# Editing an antibody against UPF0250 protein M5M_07085

An arginine on one strand of the target, UPF0250 protein M5M_07085 from Gammaproteobacteria, meets both chains of the starting antibody Fv. The heavy chain offers it a salt bridge, and the light chain a backbone hydrogen bond. Around it lie neighbouring strands, a helix and a proline-rich loop.

Target sequence: MSNQEPPKIEFPCENYPVKIMGDAGDELHALVVEVMERHVDGFHTGLISVRDSSKGRFQSLTVMITATGEDQLQAIFQDLKKNPVVRMVL

Starting design: VH: EVQLVQSGAEVKKPGSSVKVSCKASGYTFSDYDLSWVRQAPGQGLEWMGEINIEAGKTYYAQKFQGRVTITADESTSTAYMELSSLRSEDTAVYYCARLGEGLPYYFAYWGQGTLVTVSS VL: NFMLTQPHSVSESPGKTVTISCTRSSGSIDKDYVQWYQQRPGSAPTTVIYRASYRPSGVPDRFSGSIDSSSNSASLTISGLKTEDEADYYCQSFDTDTLDYVFGGGTKLTVL

All structures and binding effects described here are computed, and none is measured. Numbering is sequential along each chain. Each round is compared with the working design, the best variant up to that point.

## Round 1: heavy-chain Leu103Tyr, light-chain Asp32Leu and Leu99Ile

Problem: Heavy-chain Leu103, in CDR-H3, rests against target Tyr16, Val18, Leu73 and Phe77. Light-chain Asp32 forms a salt bridge with target Arg51, and light-chain Leu99 contacts target Met21, Phe58 and Arg87. What happens with tyrosine, leucine and isoleucine, respectively?

Solution: The variant scores far below the starting design and is dropped. It has no reliable modelled pose, so contacts cannot show whether added bulk, lost charge or altered branching is responsible.

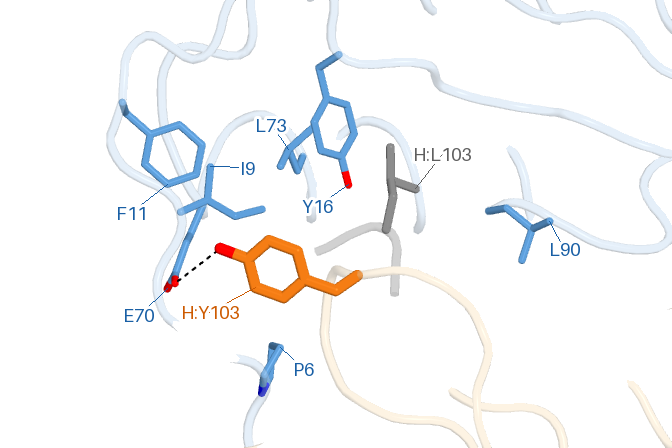
Heavy-chain Leu103Tyr near target Tyr16 and Leu73, with the old side chain gray, the new one orange and target residues blue. Here and below, any dashes link polar atoms that lie close in one sampled model; the discussion ignores those that don't recur across predictions.

## Round 2: heavy-chain Leu103Val, light-chain Asp32Asn and Phe94Tyr

Problem: Heavy-chain Leu103 shrinks to valine on its hydrophobic patch, and the salt-bridging light-chain Asp32 becomes neutral asparagine. Light-chain Phe94, against target Met88 and Leu90, gains a hydroxyl. How does the design fare?

Solution: Predicted binding is about unchanged, and the edits are not kept. Heavy-chain Val103 meets target Ile9, light-chain Asn32 grazes target Lys19, and light-chain Tyr94 retains its partners. Heavy-chain Tyr105 gains contacts with target Lys81, Met88 and Val89, perhaps offsetting the lost salt bridge.

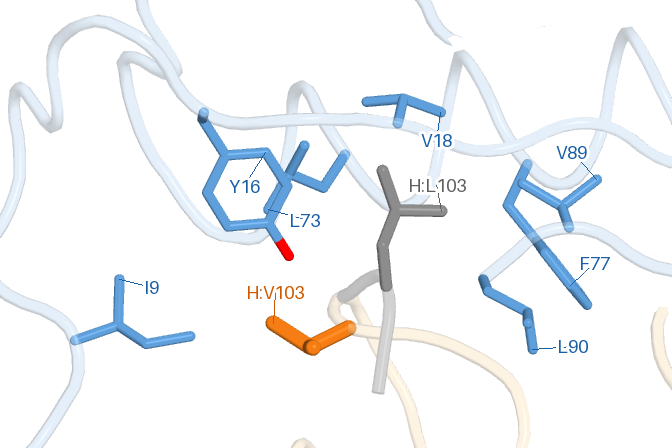
Heavy-chain Leu103Val with target Ile9, Tyr16 and Phe77.

## Round 3: heavy-chain Asn52Ser

Problem: Heavy-chain Asn52, in CDR-H2, hydrogen-bonds to the backbone of target Lys81. What does a shorter serine do?

Solution: It scores level with the working design, which keeps asparagine. Serine only brushes target Lys81, suggesting that this hydrogen bond contributes little by itself.

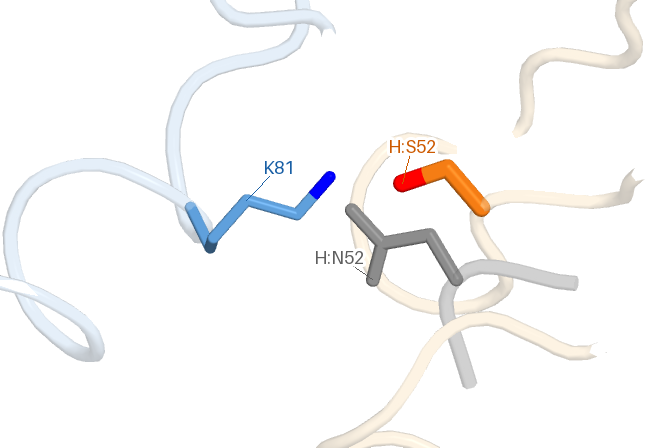
Heavy-chain Asn52Ser beside target Lys81.

## Round 4: heavy-chain Gly102Trp

Problem: Heavy-chain Gly102, in CDR-H3, makes faint contact with Leu73, Gln74 and Phe77 on the target helix. What follows when it becomes tryptophan?

Solution: The result is a predicted gain, and this becomes the working design. Tryptophan lies against target Ile9, Phe11, Glu70, Leu73 and Gln74 and hydrogen-bonds to Glu70. Filling space that glycine leaves empty probably outweighs losing the bond from heavy-chain Asp31 to target Gln78 and the contact of heavy-chain Leu103 with target Tyr16.

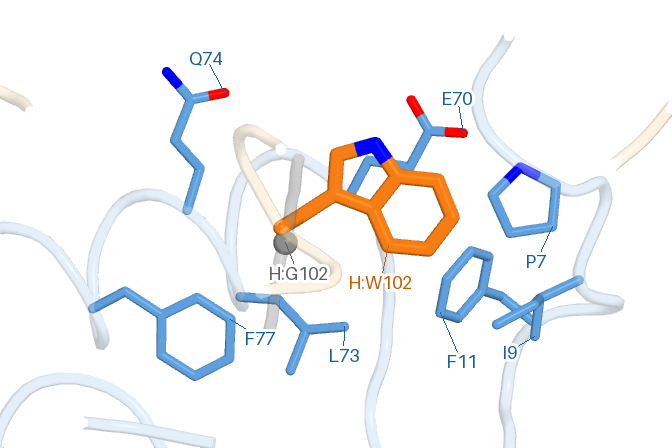
Heavy-chain Gly102Trp among target Ile9, Phe11, Glu70 and Leu73.

## Round 5: heavy-chain Tyr106Asn

Problem: Heavy-chain Tyr106, in CDR-H3, skims target Glu5, Pro6 and Pro7. How does asparagine compare?

Solution: This variant is expected to be a much weaker binder, so tyrosine stays. Asparagine makes no lasting target contact, and heavy-chain Tyr105 loses its hydrogen bond to target Tyr16 as other contacts rearrange. The ring's faint target contacts hardly explain so large an effect; it may instead support the loop's shape.

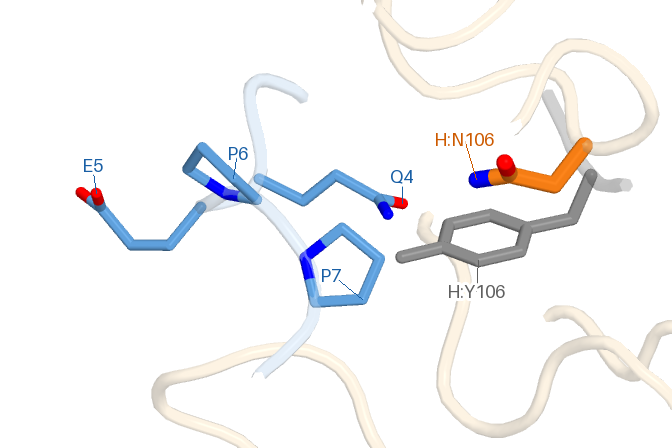
Heavy-chain Tyr106Asn near target Glu5, Pro6 and Pro7.

## Round 6: heavy-chain Tyr59Phe, light-chain Tyr33Ile and Leu99Ile

Problem: Heavy-chain Tyr59 and light-chain Leu99 both touch target Arg87, while light-chain Tyr33 lies against target Lys19 and Leu90. What if the first loses its hydroxyl and the others become isoleucine?

Solution: A large predicted loss leaves the working design in place. No dependable pose emerges. Light-chain Leu99Ile also appears in round 1, making branching near the backbone a suspect, but neither round isolates it.

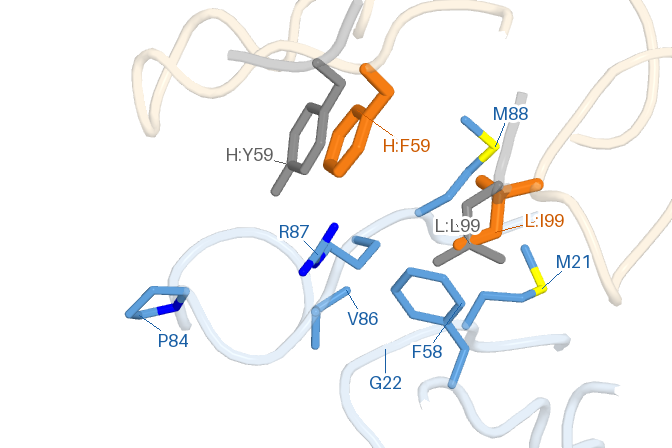
Light-chain Leu99Ile and heavy-chain Tyr59Phe with target Met21, Phe58 and Arg87.

## Round 7: heavy-chain Tyr32Arg and Glu54Asp, light-chain Arg51Lys

Problem: Heavy-chain Tyr32 hydrogen-bonds to target Gln74 and Gln78, and heavy-chain Glu54 leans on target Lys82. Light-chain Arg51 grazes target Tyr16 and Pro17. How do arginine, aspartate and lysine serve in their respective places?

Solution: Together they score far below the working design and are discarded. Heavy-chain Arg32 bonds to target Gln74 and touches Phe77, but lacks the Gln78 bond. Heavy-chain Asp54 scarcely reaches target Lys82, and light-chain Lys51 has no steady partner. Heavy-chain Trp102 also loses its bond to target Glu70, so a looser fit along the helix may contribute.

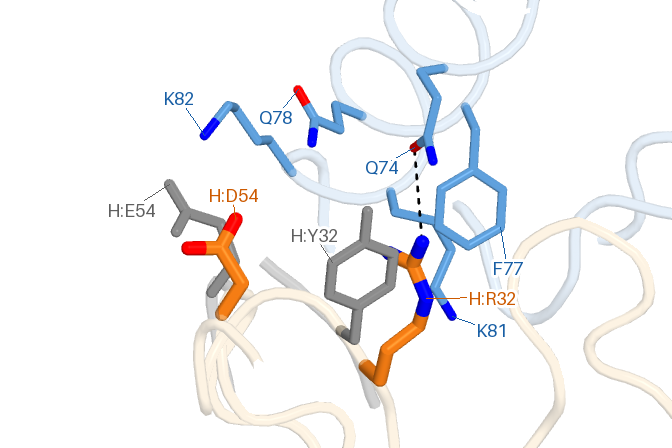
Heavy-chain Tyr32Arg and Glu54Asp along target Gln74, Gln78 and Lys82.

## Round 8: heavy-chain Leu103Pro

Problem: Heavy-chain Leu103 now sits against target Pro7. What is the effect of proline, which restricts the backbone?

Solution: The score holds about steady, and leucine remains. The pose shifts, with proline just brushing target Tyr16. Heavy-chain Trp102 gains contact with that tyrosine but loses its bond to target Glu70, and such exchanges appear to cancel out.

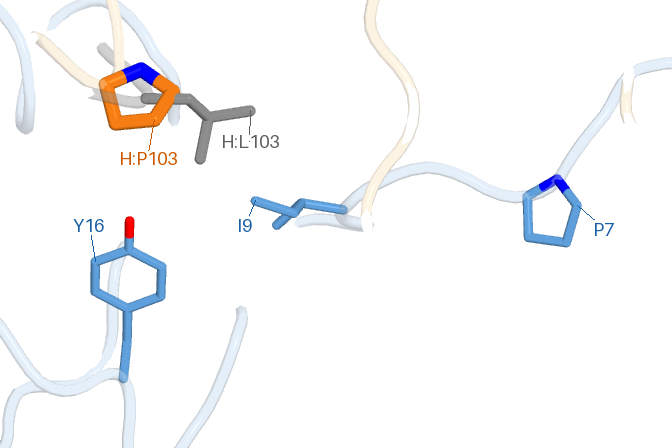
Heavy-chain Leu103Pro with target Pro7, Ile9 and Tyr16.

## Round 9: heavy-chain Gly100His and Trp102Ile, light-chain Pro56Leu

Problem: Heavy-chain Gly100 has no steady target contact, heavy-chain Trp102 spans target Ile9, Phe11 and the helix, and light-chain Pro56 skims target Glu5 and Pro7. What comes of histidine, isoleucine and leucine at these positions?

Solution: The variant is expected to be a stronger binder, and all three edits carry forward. Heavy-chain Ile102 still covers target Ile9, Glu70, Leu73 and Gln74, and its backbone hydrogen-bonds to target Tyr16. Heavy-chain His100 lightly meets target Pro6 and Pro7, while light-chain Leu56 has no stable contact. The new bond may help, but no single edit can take the credit.

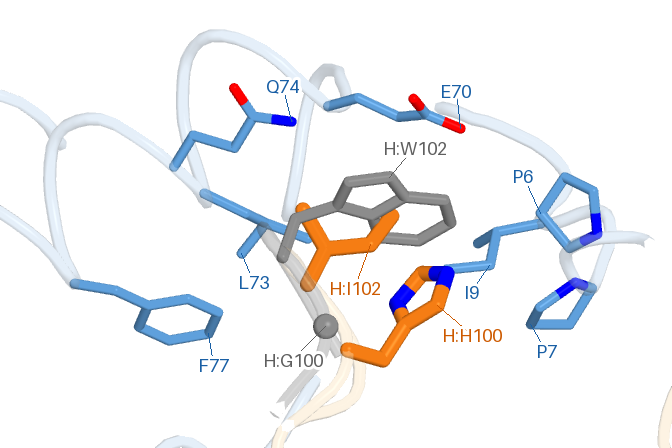
Heavy-chain Trp102Ile and Gly100His with target Pro7, Ile9 and Leu73.

## Round 10: heavy-chain Ala55Gln and Leu103Val, light-chain Phe94Met

Problem: Heavy-chain Ala55 touches target Pro84, heavy-chain Leu103 meets target Pro7 and Ile9, and light-chain Phe94 covers target Met88 and Leu90. How do glutamine, valine and methionine compare?

Solution: They bring a large predicted loss and are set aside. Glutamine adds hydrogen bonds to the backbone of target Lys81 and Asn83, but valine lacks the target Ile9 contact and methionine the Met88 contact. Since the same valine is tolerated in round 2, suspicion leans toward the lost aromatic ring or crowding around the glutamine.

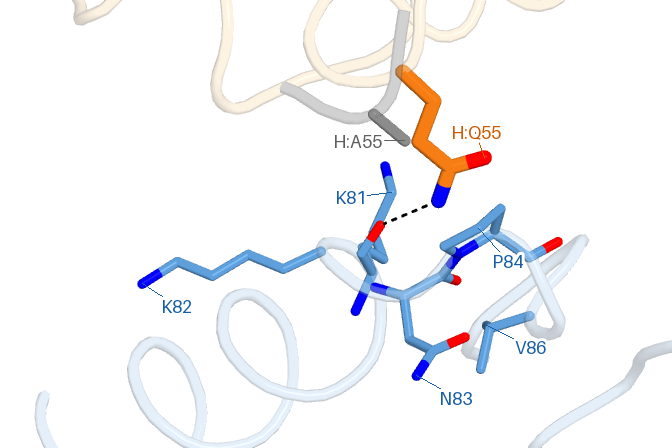
Heavy-chain Ala55Gln near target Lys81, Asn83 and Pro84.

## Round 11: light-chain Leu99Phe

Problem: Light-chain Leu99, in CDR-L3, nestles against target Met21, Phe58 and Arg87, with its backbone bonded to that arginine. What changes with phenylalanine?

Solution: Predicted binding is essentially the same, so the edit is not adopted in this round. The ring keeps those contacts and adds target Met88. Heavy-chain Ile102 loses its backbone bond to target Tyr16, possibly balancing the extra packing.

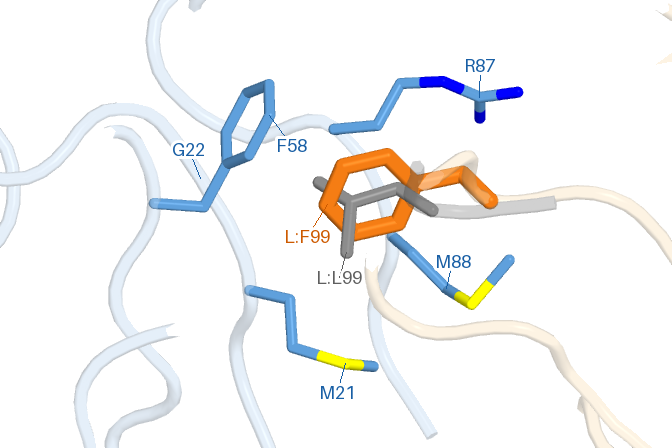
Light-chain Leu99Phe among target Met21, Phe58, Arg87 and Met88.

## Round 12: light-chain Tyr33Lys

Problem: Light-chain Tyr33, in CDR-L1, rests on target Lys19 and Leu90. How does lysine fare there?

Solution: It scores far below the working design, and tyrosine stays. The new positive charge sits close to target Lys19, so repulsion is a likely cause. Nearby, light-chain Lys31 loses its backbone bond to target Lys19, and light-chain Asp32 its salt bridge to target Arg51.

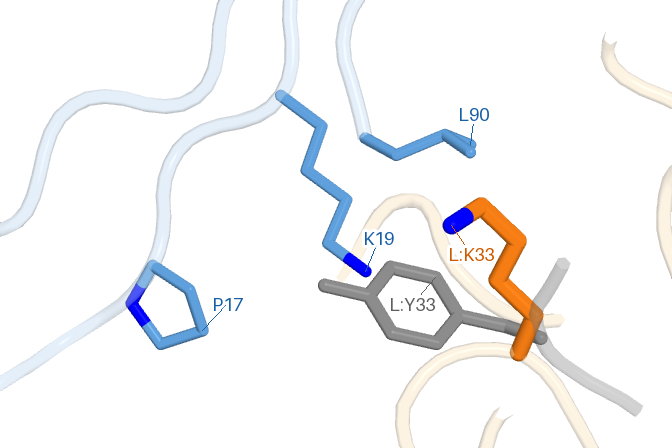
Light-chain Tyr33Lys beside target Pro17, Lys19 and Leu90.

## Round 13: heavy-chain Ile102Trp, light-chain Ser57Asn and Leu99Phe

Problem: Heavy-chain Ile102 contacts target Ile9, Tyr16 and the helix. Light-chain Ser57 grazes target Pro6, Pro7 and Lys8, and light-chain Leu99 meets target Met21, Phe58 and Arg87. What do tryptophan, asparagine and phenylalanine do together?

Solution: The combination scores above the working design and replaces it. Tryptophan covers target Glu70, Leu73, Gln74 and Phe77, phenylalanine adds target Met88, and asparagine only brushes target Lys8. Heavy-chain Tyr32 gains bonds to target Gln74 and Gln78, although the salt bridge to target Arg51 is lost. Phenylalanine alone is neutral in round 11, so a better fit on the helix is a plausible, unisolated cause.

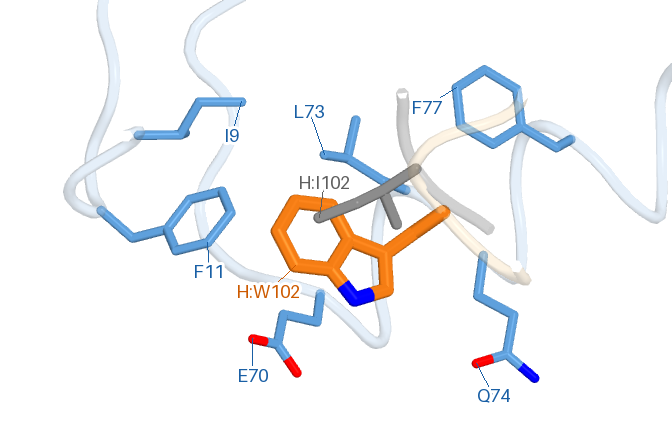
Heavy-chain Ile102Trp with target Glu70, Leu73, Gln74 and Phe77.

## Round 14: heavy-chain Trp102Asn, light-chain Tyr54Met and Phe99Trp

Problem: Heavy-chain Trp102 lies along the target helix, light-chain Tyr54 has no steady target contact, and light-chain Phe99 covers target Met21, Phe58, Arg87 and Met88. What results from asparagine, methionine and tryptophan, respectively?

Solution: The variant is expected to be a far weaker binder and is not kept. Its pose is too uncertain to interpret. Lost hydrophobic surface at heavy-chain 102 or excess bulk at light-chain 99 could contribute.

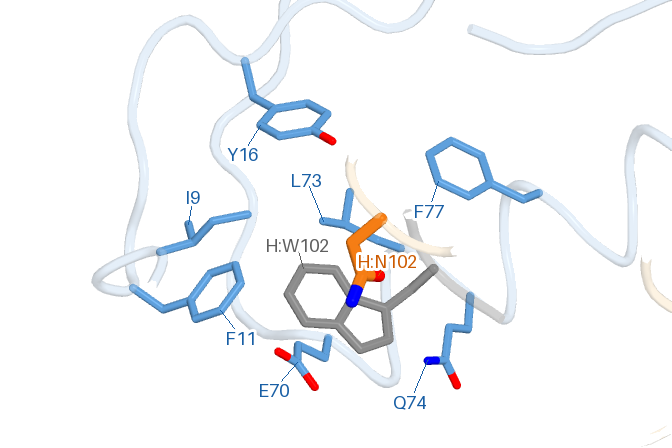
Heavy-chain Trp102Asn near target Glu70, Leu73 and Phe77.

## Round 15: heavy-chain Tyr59Trp and Pro104Leu, light-chain Lys31Asp

Problem: Heavy-chain Tyr59 lies against target Arg87, and heavy-chain Pro104 against target Phe77 and Leu90. Light-chain Lys31 sits near the similarly charged target Arg51. What happens with tryptophan, leucine and aspartate?

Solution: The predicted loss is large, and the working design stands. Aspartate forms a salt bridge with target Arg51 and tryptophan retains target Arg87, but leucine finds no steady contact. Heavy-chain contacts with target Gln78, Lys81 and Lys82 are also lost. Removing proline may reshape CDR-H3 at a cost the new charge pair cannot repay, though that edit is not tested alone.

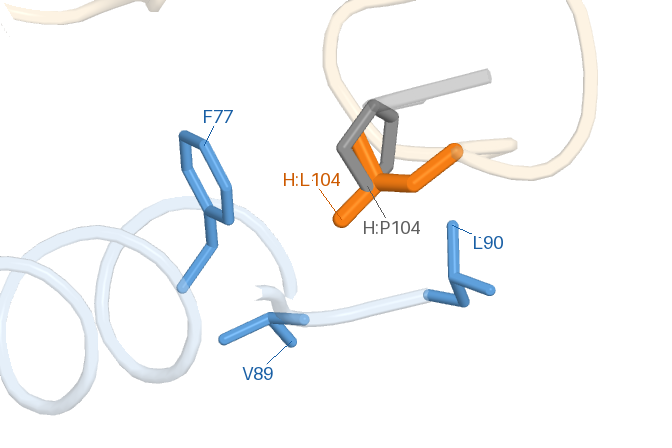
Heavy-chain Pro104Leu with target Phe77, Val89 and Leu90.

## The resulting design and what the target wants

The best design overall comes from round 13 and scores far above the start. It carries heavy-chain Gly100His and Gly102Trp with light-chain Pro56Leu, Ser57Asn and Leu99Phe.

Final design: VH: EVQLVQSGAEVKKPGSSVKVSCKASGYTFSDYDLSWVRQAPGQGLEWMGEINIEAGKTYYAQKFQGRVTITADESTSTAYMELSSLRSEDTAVYYCARLHEWLPYYFAYWGQGTLVTVSS VL: NFMLTQPHSVSESPGKTVTISCTRSSGSIDKDYVQWYQQRPGSAPTTVIYRASYRLNGVPDRFSGSIDSSSNSASLTISGLKTEDEADYYCQSFDTDTFDYVFGGGTKLTVL

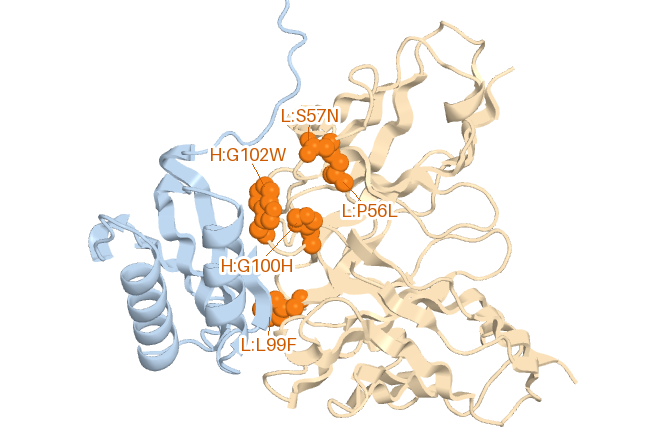
The whole final complex, with the target pale blue, the binder pale orange and side chains that differ from the start as orange spheres.

Along the target helix, the predictions favor a substantial hydrophobic side chain, tryptophan or isoleucine, at heavy-chain 102. They also favor keeping heavy-chain Pro104 against target Phe77 and heavy-chain Tyr32 bonded to target Gln74 and Gln78, although that evidence comes from combined edits. Heavy-chain Asp33 and Glu50 supply salt bridges to target Lys81 and Arg87 but are never varied.

On the target strands, the favored designs keep aromatic rings at light-chain 33 and 94 against target Leu90, and leucine or phenylalanine at light-chain 99 against target Met21, Phe58 and Arg87. Heavy-chain 52 and 103 tolerate some change, and a salt bridge to target Arg51 appears dispensable.

The predictions most clearly disfavor lysine at light-chain 33, beside target Lys19, and asparagine in place of heavy-chain Tyr106. Isoleucine or tryptophan at light-chain 99 and asparagine at heavy-chain 102 also warrant caution, since they appear only in combinations with large predicted losses.